A glycine in an exposed loop is the most distinctive residue of this site on an ArsR family transcriptional regulator from Halobacteria: lacking a side chain, it leaves its backbone open to a partner. Nearby lie short strands and a helical face rich in acidic residues.

Target sequence: MATDLRLLTAMGNDTRYELLRRIANAGDGVCVCDLEAAVGVSQSAVSQALSRLYSAGLVTRRKEGSWRYYEPTETAAALLETLDDLRGSRA

Starting nanobody (VHH) sequence: DVQLVESGGGLVQPGGSLRLSCAASGRISSYFYRGWFRQAPGKAREFVVAINSGGSTYDAVSLEGRFTISRDNAKNTVYLQINSLRPEDTAVYYCASGFTGGRDRIREEENVNYWGQGTLVTVSS

A model of the two together, with the target as the first chain:
């Protein structure tokens, strides 16, 4: 599991974790504009956070027209579900 | 240990409507999509429609919106409403669930984690 620390470090920030949760809960893809509106930090902070999540393998991205969309990876979904199980928040 | 069980298949006349149900026994991850594929006699299994964890729906463009998916989370069940049935809709309809990762992955049967046994829909003139 050579990537465990990279994954946990990428998730271990309030902004990155909030973005990851929003991307995963959307289920299909979330454009960067909706993410910027949701988290209340600067556009550059959102861009940097998404880049960190992407580099860690927690999200993928695609273009649709002129817009960029982000989606969770299977790794991210598995980690988030594990956290949900530990907190008992899924139902 | 999840089982998907389809119901509601049968014989219908062209132009009619039918609603299929897919109940899940056990827990399906909230990050998995739910969907339907079908296999006509002599053909490969093909994507019909899906609903993702966020509630967005996708259908095969060739089906022209005649197929609608919905879900009832309290009953752990998804439904497929089929309208304006045609003889070429005759097929075994399979319930499916799996991790999506995006629209294109939701359409590929290779990404399905759980399949139902199938329910036959016959549309006869």
């Amino acid at each position: 599991m050579a990537t465990d620390l990279r994954l946990l470090t990428a998730m271990g920030n309030d902004t990155r974790y909030e973005l990851l949760r929003r991307i995963a809960n959307a289920g299909d893809g979330v454009c960067v504009c909706d993410l910027e509106a949701a988290v209340g930090v600067s556009q550059s902070a959102v861009s940097q956070a998404l880049s960190r999540l992407y580099s860690a393998g927690l999200v993928t991205r695609r273009k649709e027209g002129s817009w960029r969309y982000y989606e969770p990876t299977e790794t991210a979904a598995a980690l988030l579900e594990t956290l949900d199980d530990l907190r008992g928040s899924r139902a | 240990d999840v089982q998907l069980v389809e119901s509601g298949g049968g014989l219908v006349q062209p132009g009619g409507s039918l609603r299929l149900s897919c109940a899940a026994s056990g827990r399906i991850s909230s990050y998995f999509y739910r969907g339907w594929f079908r296999q006509a006699p002599g053909k490969a299994r093909e994507f019909v429609v899906a609903i993702n964890s966020g509630g967005s729906t996708y259908d095969a463009v060739s089906l022209e919106g005649r197929f609608t998916i919905s879900r009832d989370n309290a009953k752990n069940t998804v439904y497929l409403q089929i309208n304006s049935l045609r003889p070429e809709d005759t097929a075994v309809y399979y319930c499916a669930s799996g991790f999506t990762g995006g629209r294109d992955r939701i359409r590929e049967e290779e990404n399905v984690n759980y399949w139902g046994q199938g329910t036959l829909v016959t549309v006869s003139s």

Numbering is sequential along each chain and follows no antibody scheme. All structures and outcomes here are computed, and none has been confirmed by experiment. Each design introduces swaps into the parent sequence, the best binder up to that point, within its binding loops CDR1, CDR2 and CDR3.

## Design 1

Ser29→Ala/Gly54→Ala is predicted to destabilize the complex. In CDR1, Ser29 hydrogen-bonds to target Glu81, while Gly54 in CDR2 only grazes target Asn25. The variant has no reliable modelled position. Losing the serine hydroxyl is a plausible cause, though either swap could contribute.

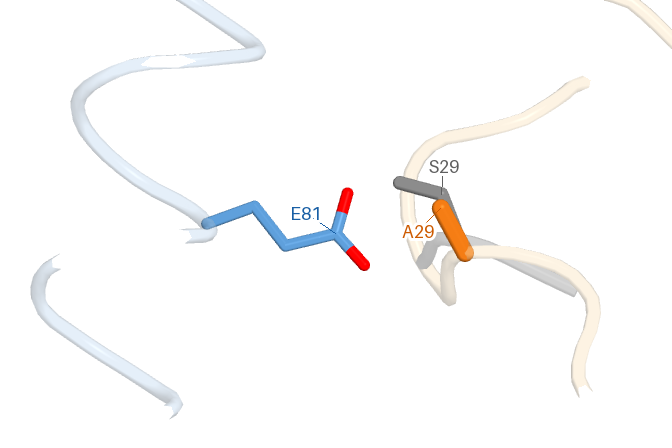
Ser29→Ala beside target Glu81, with the old side chain gray, the new one orange and the target blue. Each close-up shows one of several predicted models, with close polar atoms joined by dashes; the text counts only contacts that most of the models share.

## Design 2

Tyr31→Gly/Asn52→Lys comes out behind in the prediction. Tyr31 of CDR1 rests against target Ala24, Ala77, Leu80 and Glu81 and hydrogen-bonds to Arg21 and Asp84, while Asn52 of CDR2 lies on the target's loop glycine, Gly27. The new geometry is uncertain, but glycine cannot fill the ring's space, and lysine may crowd the loop.

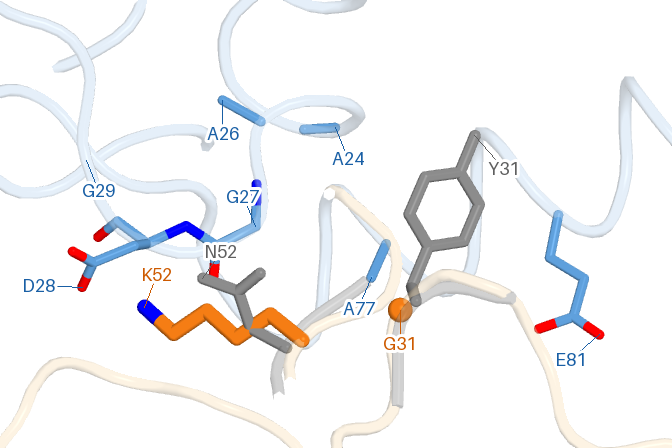
Tyr31→Gly/Asn52→Lys with target Ala24, Gly27, Ala77 and Glu81.

## Design 3

Thr100→Ala/Gly102→Thr, both in CDR3, is predicted to be tolerated, with essentially no change. Ala100 gives up a faint contact with target Gly27, Thr102 settles against target Glu71, and binder Asn52 gains a hydrogen bond to target Asp28. These shifts bring no net benefit, so the parent sequence stays.

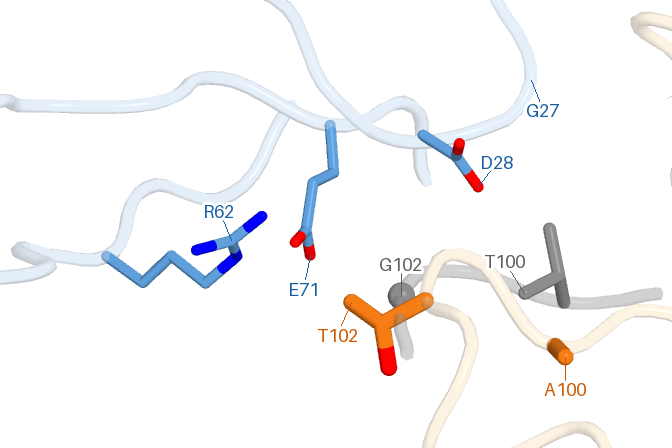
Thr100→Ala/Gly102→Thr with target Gly27, Asp28, Arg62 and Glu71.

## Design 4

Phe99→Trp/Gly102→Arg is disfavored by the calculation. Phe99 of CDR3 covers target Pro72, Thr73, Glu74 and Ala77, and binder Gly102 skims target Asp28 and Glu71. Both replacements are larger and may not fit, although the variant cannot be placed well enough to tell.

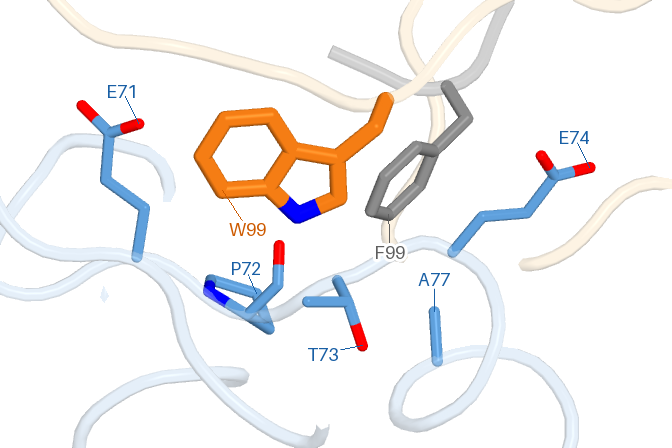
Phe99→Trp with target Pro72, Thr73, Glu74 and Ala77.

## Design 5

Gly54→Arg/Thr100→Ala is computed to be unfavorable. The original residues only brush target Asn25 and Gly27, respectively, and no dependable structure emerges for the variant. Because Ala100 is tolerated in Design 3, suspicion falls on the long arginine beside the target loop.

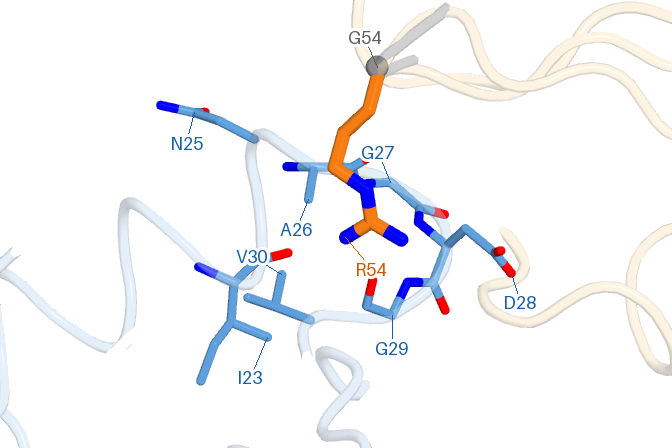
Gly54→Arg with target Asn25, Ala26, Gly27 and Asp28.

## Design 6

Phe99→Leu/Gly102→Thr is predicted to stabilize the complex greatly and becomes the parent sequence. Leu99 keeps contact with target Pro72, Thr73 and Glu74 but releases Ala77. Where glycine hardly reached the target, Thr102 now lies against its Arg62, Glu64, Tyr69 and Glu71, hydrogen-bonding to both glutamates and adding a backbone hydrogen bond with Glu71. Binder Ser30, Thr100 and Asp104 also gain contacts.

Threonine's short, hydroxyl-bearing side chain seems suited to these carboxylates. Yet the same swap brings no gain in Design 3, so the benefit may depend on having Leu99, on retaining Thr100, or on both.

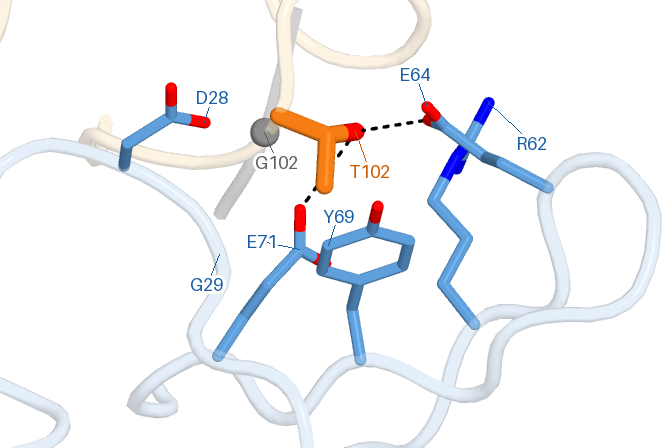
Gly102→Thr with target Arg62, Glu64, Tyr69 and Glu71.

## Design 7

Tyr31→Ile/Gly101→Arg is predicted to be severely damaging. Isoleucine cannot reproduce the tyrosine's hydrogen bonds to target Arg21 and Asp84. Gly101 of CDR3 passes close to target Gly27, Asp28, Gly29 and Glu71, where arginine may lack room. The resulting interface is unresolved.

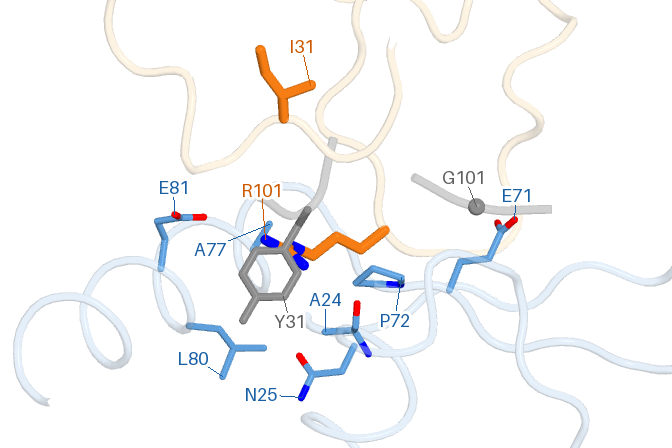
Tyr31→Ile/Gly101→Arg with target Ala24, Glu71, Ala77 and Leu80.

## Design 8

With Arg27→Asn/Ser53→Val, the binder comes out far behind in the prediction. Its CDR1 Arg27 forms salt bridges with target Glu81 and Asp85, whereas its CDR2 Ser53 scarcely meets target Gly27. No trustworthy arrangement is found, but removing a positive charge from beside an acidic helix is a likely cost.

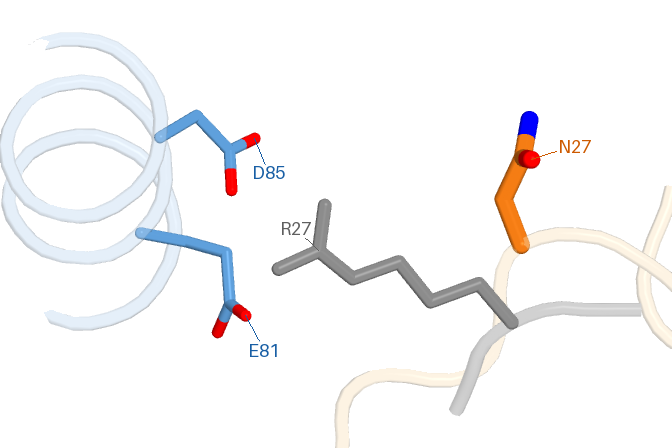
Arg27→Asn with target Glu81 and Asp85.

## Design 9

Tyr31→Val/Asn52→Gly is strongly disfavored by the calculation. Valine is nonpolar and probably too short to span the target helices as tyrosine does. Glycine removes the side chain of binder Asn52, a residue that hydrogen-bonds to the backbone of target Gly27 in this parent sequence. The new contacts cannot be assigned.

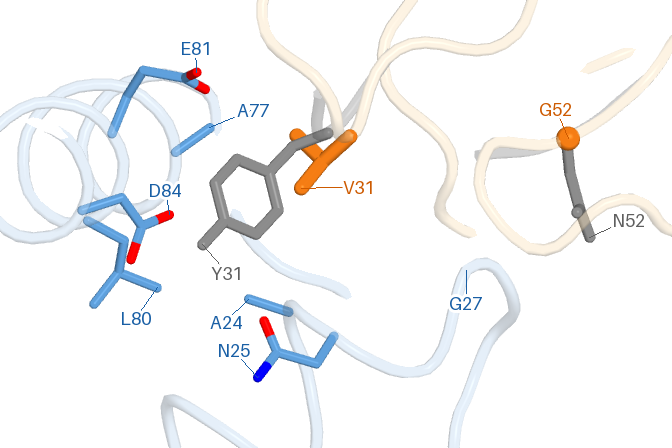
Tyr31→Val/Asn52→Gly with target Ala24, Gly27, Leu80 and Asp84.

## Design 10

Ser53→Lys/Thr100→Phe/Asn113→Gly is computed to be highly unfavorable. In the parent sequence, Thr100 hydrogen-bonds to the backbone of target Gly27, Ser53 sits near that glycine, and Asn113 of CDR3 hydrogen-bonds to target Glu74. The variant's placement is doubtful, and both added bulk at the loop and the missing amide may matter.

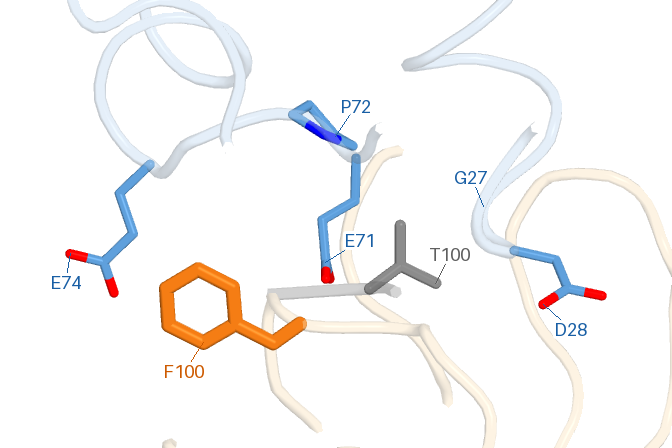
Thr100→Phe with target Gly27, Asp28, Glu71 and Pro72.

## Design 11

Tyr31→Phe/Gly101→Met is predicted to destabilize the complex sharply. Phenylalanine keeps the ring but lacks the hydroxyl suited to target Arg21 and Asp84, and methionine adds bulk near the target loop. With no clear binding geometry and both swaps made together, the result does not prove that the hydroxyl is essential.

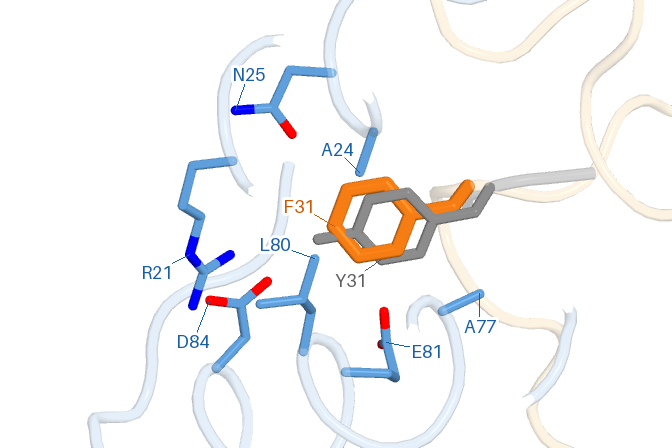
Tyr31→Phe with target Arg21, Ala24, Leu80 and Asp84.

## Design 12

For Thr102→Arg/Arg105→Leu, the predicted damage is large. Both original CDR3 residues lean on target Arg62, and Thr102 also hydrogen-bonds to target Glu64 and Glu71. The new complex is poorly defined, but arginine at binder position 102, also part of unfavorable Design 4, may be too long or be repelled by target Arg62.

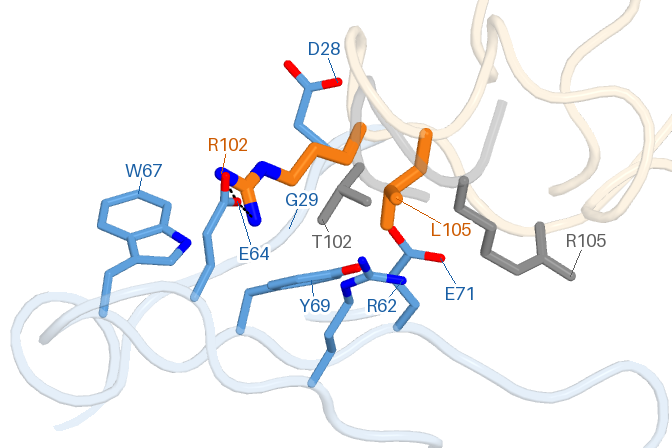
Thr102→Arg/Arg105→Leu with target Arg62, Glu64, Tyr69 and Glu71.

## Design 13

Asn52→Gly/Asn113→Ala falls far behind in the prediction. Gly52 loses the hydrogen bond to the backbone of target Gly27 and keeps only a glancing contact, while Ala113 no longer holds target Glu74. Binder Thr102 also stops packing against target Glu71, suggesting that one or both asparagines help position the wider interface.

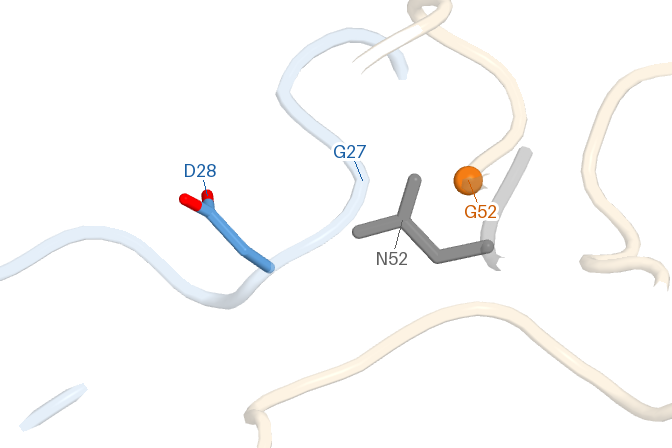
Asn52→Gly with target Gly27 and Asp28.

## Design 14

Tyr31→Ile/Tyr58→Phe/Thr102→Ala is heavily disfavored by the calculation. Each swap removes a hydroxyl from a hydrogen-bonding residue: Tyr31 pairs with target Arg21 and Asp84, Tyr58 of CDR2 with target Asp28, and Thr102 with target Glu64 and Glu71. No credible arrangement remains, and the losses cannot be apportioned.

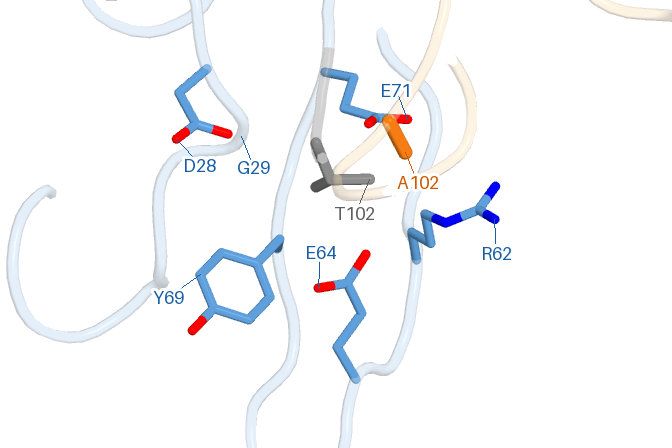
Thr102→Ala with target Arg62, Glu64, Tyr69 and Glu71.

## Design 15

Ser29→Thr/Asp104→Tyr is computed to be very unfavorable. Binder Ser29 hydrogen-bonds to target Glu81, and Asp104 of CDR3 sits against the like-charged target Glu64. Keeping a hydroxyl and removing a repulsion would seem harmless, so the old contacts do not explain the result, and the new ones are indeterminate.

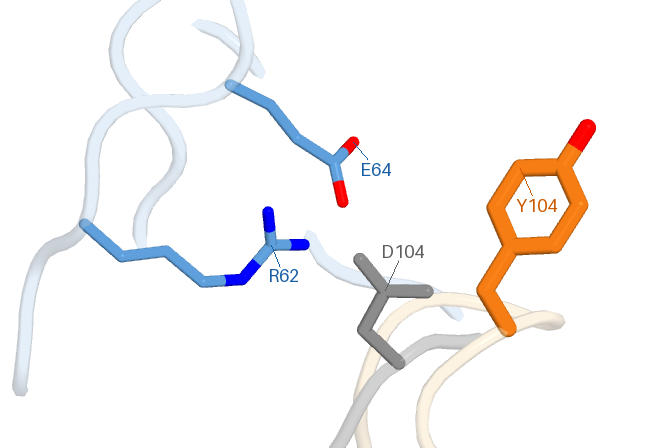
Asp104→Tyr with target Arg62 and Glu64.

## Design 16

Gly54→Pro/Thr100→Ala is predicted to be advantageous, and both swaps are carried forward. Pro54 rests on target Gly27, which the binder's glycine merely brushed. Ala100 still touches that target residue but loses threonine's hydrogen bond. Elsewhere, binder Tyr58 gains packing against target Asp28, and binder Ser30 loses a backbone hydrogen bond with target Glu81.

Proline may stiffen CDR2 while offering a compact surface to the target loop. That would fit the poorer designs with alanine or arginine here, although none isolates position 54.

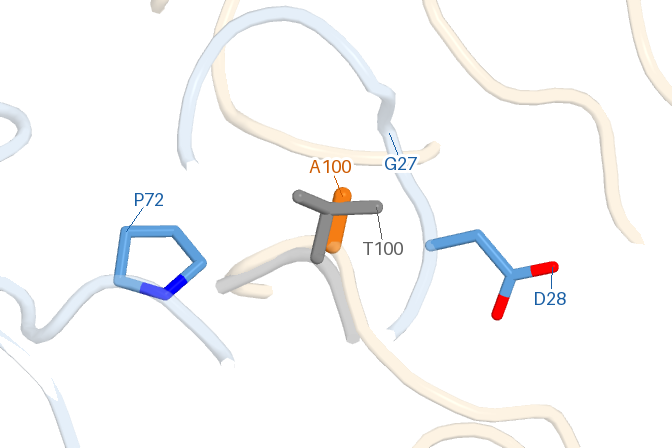
Thr100→Ala with target Gly27, Asp28 and Pro72.

## Design 17

Ser30→Arg/Phe32→Tyr/Ser56→Ile comes out ahead in the prediction and becomes the parent sequence. In CDR1, Arg30 turns a marginal contact into a salt bridge with target Asp84, despite the nearby positive charge of target Arg21. Tyr32 hydrogen-bonds to target Glu74, whereas phenylalanine had no lasting contact. Ile56 in CDR2 only skims target Ala26 and Asp28.

Binder Asp104 also gains a salt bridge with target Arg62, and binder Arg105 a hydrogen bond to the backbone of target Pro72. Better pairing with the acidic helix plausibly contributes, but no single swap can take the credit.

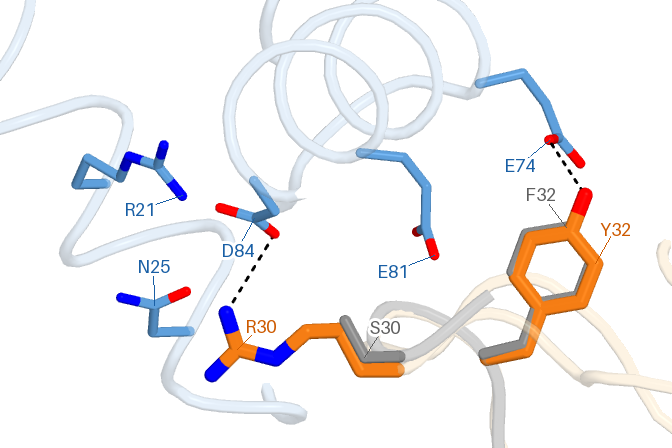
Ser30→Arg/Phe32→Tyr with target Arg21, Glu74, Glu81 and Asp84.

## Design 18

Pro54→Met/Tyr58→Phe/Leu99→Trp is predicted to destabilize the complex severely. The swaps remove the rigid ring on target Gly27 and the hydroxyl facing target Asp28, and add bulk over target Pro72, Thr73 and Glu74. The binder finds no convincing position. Trp99 also appears in Design 4, which is consistent with limited room there.

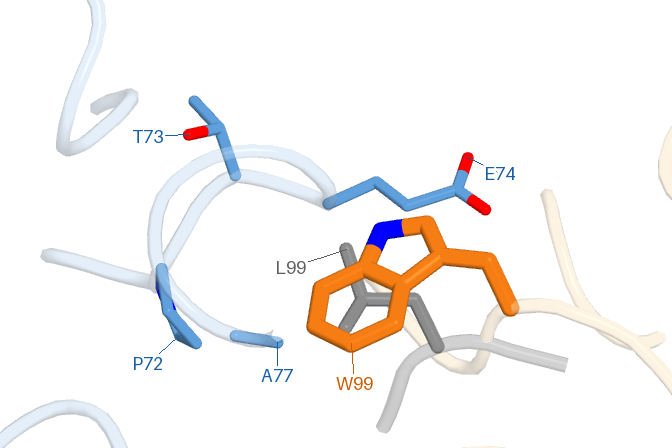
Leu99→Trp with target Pro72, Thr73, Glu74 and Ala77.

Design 17 is the best overall and comes out far ahead of the starting nanobody in the prediction. It carries Ser30→Arg/Phe32→Tyr/Gly54→Pro/Ser56→Ile/Phe99→Leu/Thr100→Ala/Gly102→Thr, and its interface is modelled with confidence.

Final sequence: DVQLVESGGGLVQPGGSLRLSCAASGRISRYYYRGWFRQAPGKAREFVVAINSPGITYDAVSLEGRFTISRDNAKNTVYLQINSLRPEDTAVYYCASGLAGTRDRIREEENVNYWGQGTLVTVSS

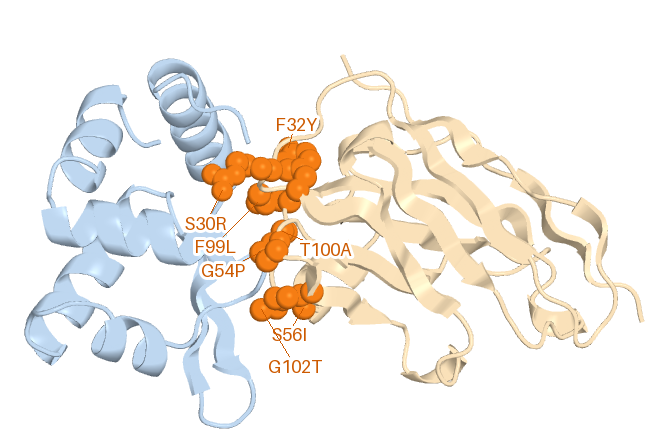
The whole final complex, with the target pale blue, the binder pale orange and side chains that differ from the start as orange spheres.

Along the target's acidic helical face, the predictions favor positive charges and hydrogen-bond donors. Binder Arg27 and Arg30 pair with target Glu81, Asp84 and Asp85, binder Ser29 with target Glu81, and binder Tyr32 and Asn113 with target Glu74. Binder Tyr31 supplies both a ring for the nonpolar patch and a polar tip. Every design that replaces it falls behind, though always alongside other swaps.

At the target's Gly27 loop, the calculation favors compact binder residues, namely Asn52, Pro54, Ala100 and Gly101, with Tyr58 reaching target Asp28. Over the strands, it favors the combination of a medium-sized nonpolar Leu99 and a small polar Thr102, supported by binder Asp104 and Arg105 opposite target Arg62 and Glu71. The predictions argue against stripping these polar groups, against tryptophan at binder position 99, and against long or bulky side chains at positions 53, 54 and 100 to 102. Because every design changes several residues, these preferences are firmer for the combinations than for any single swap.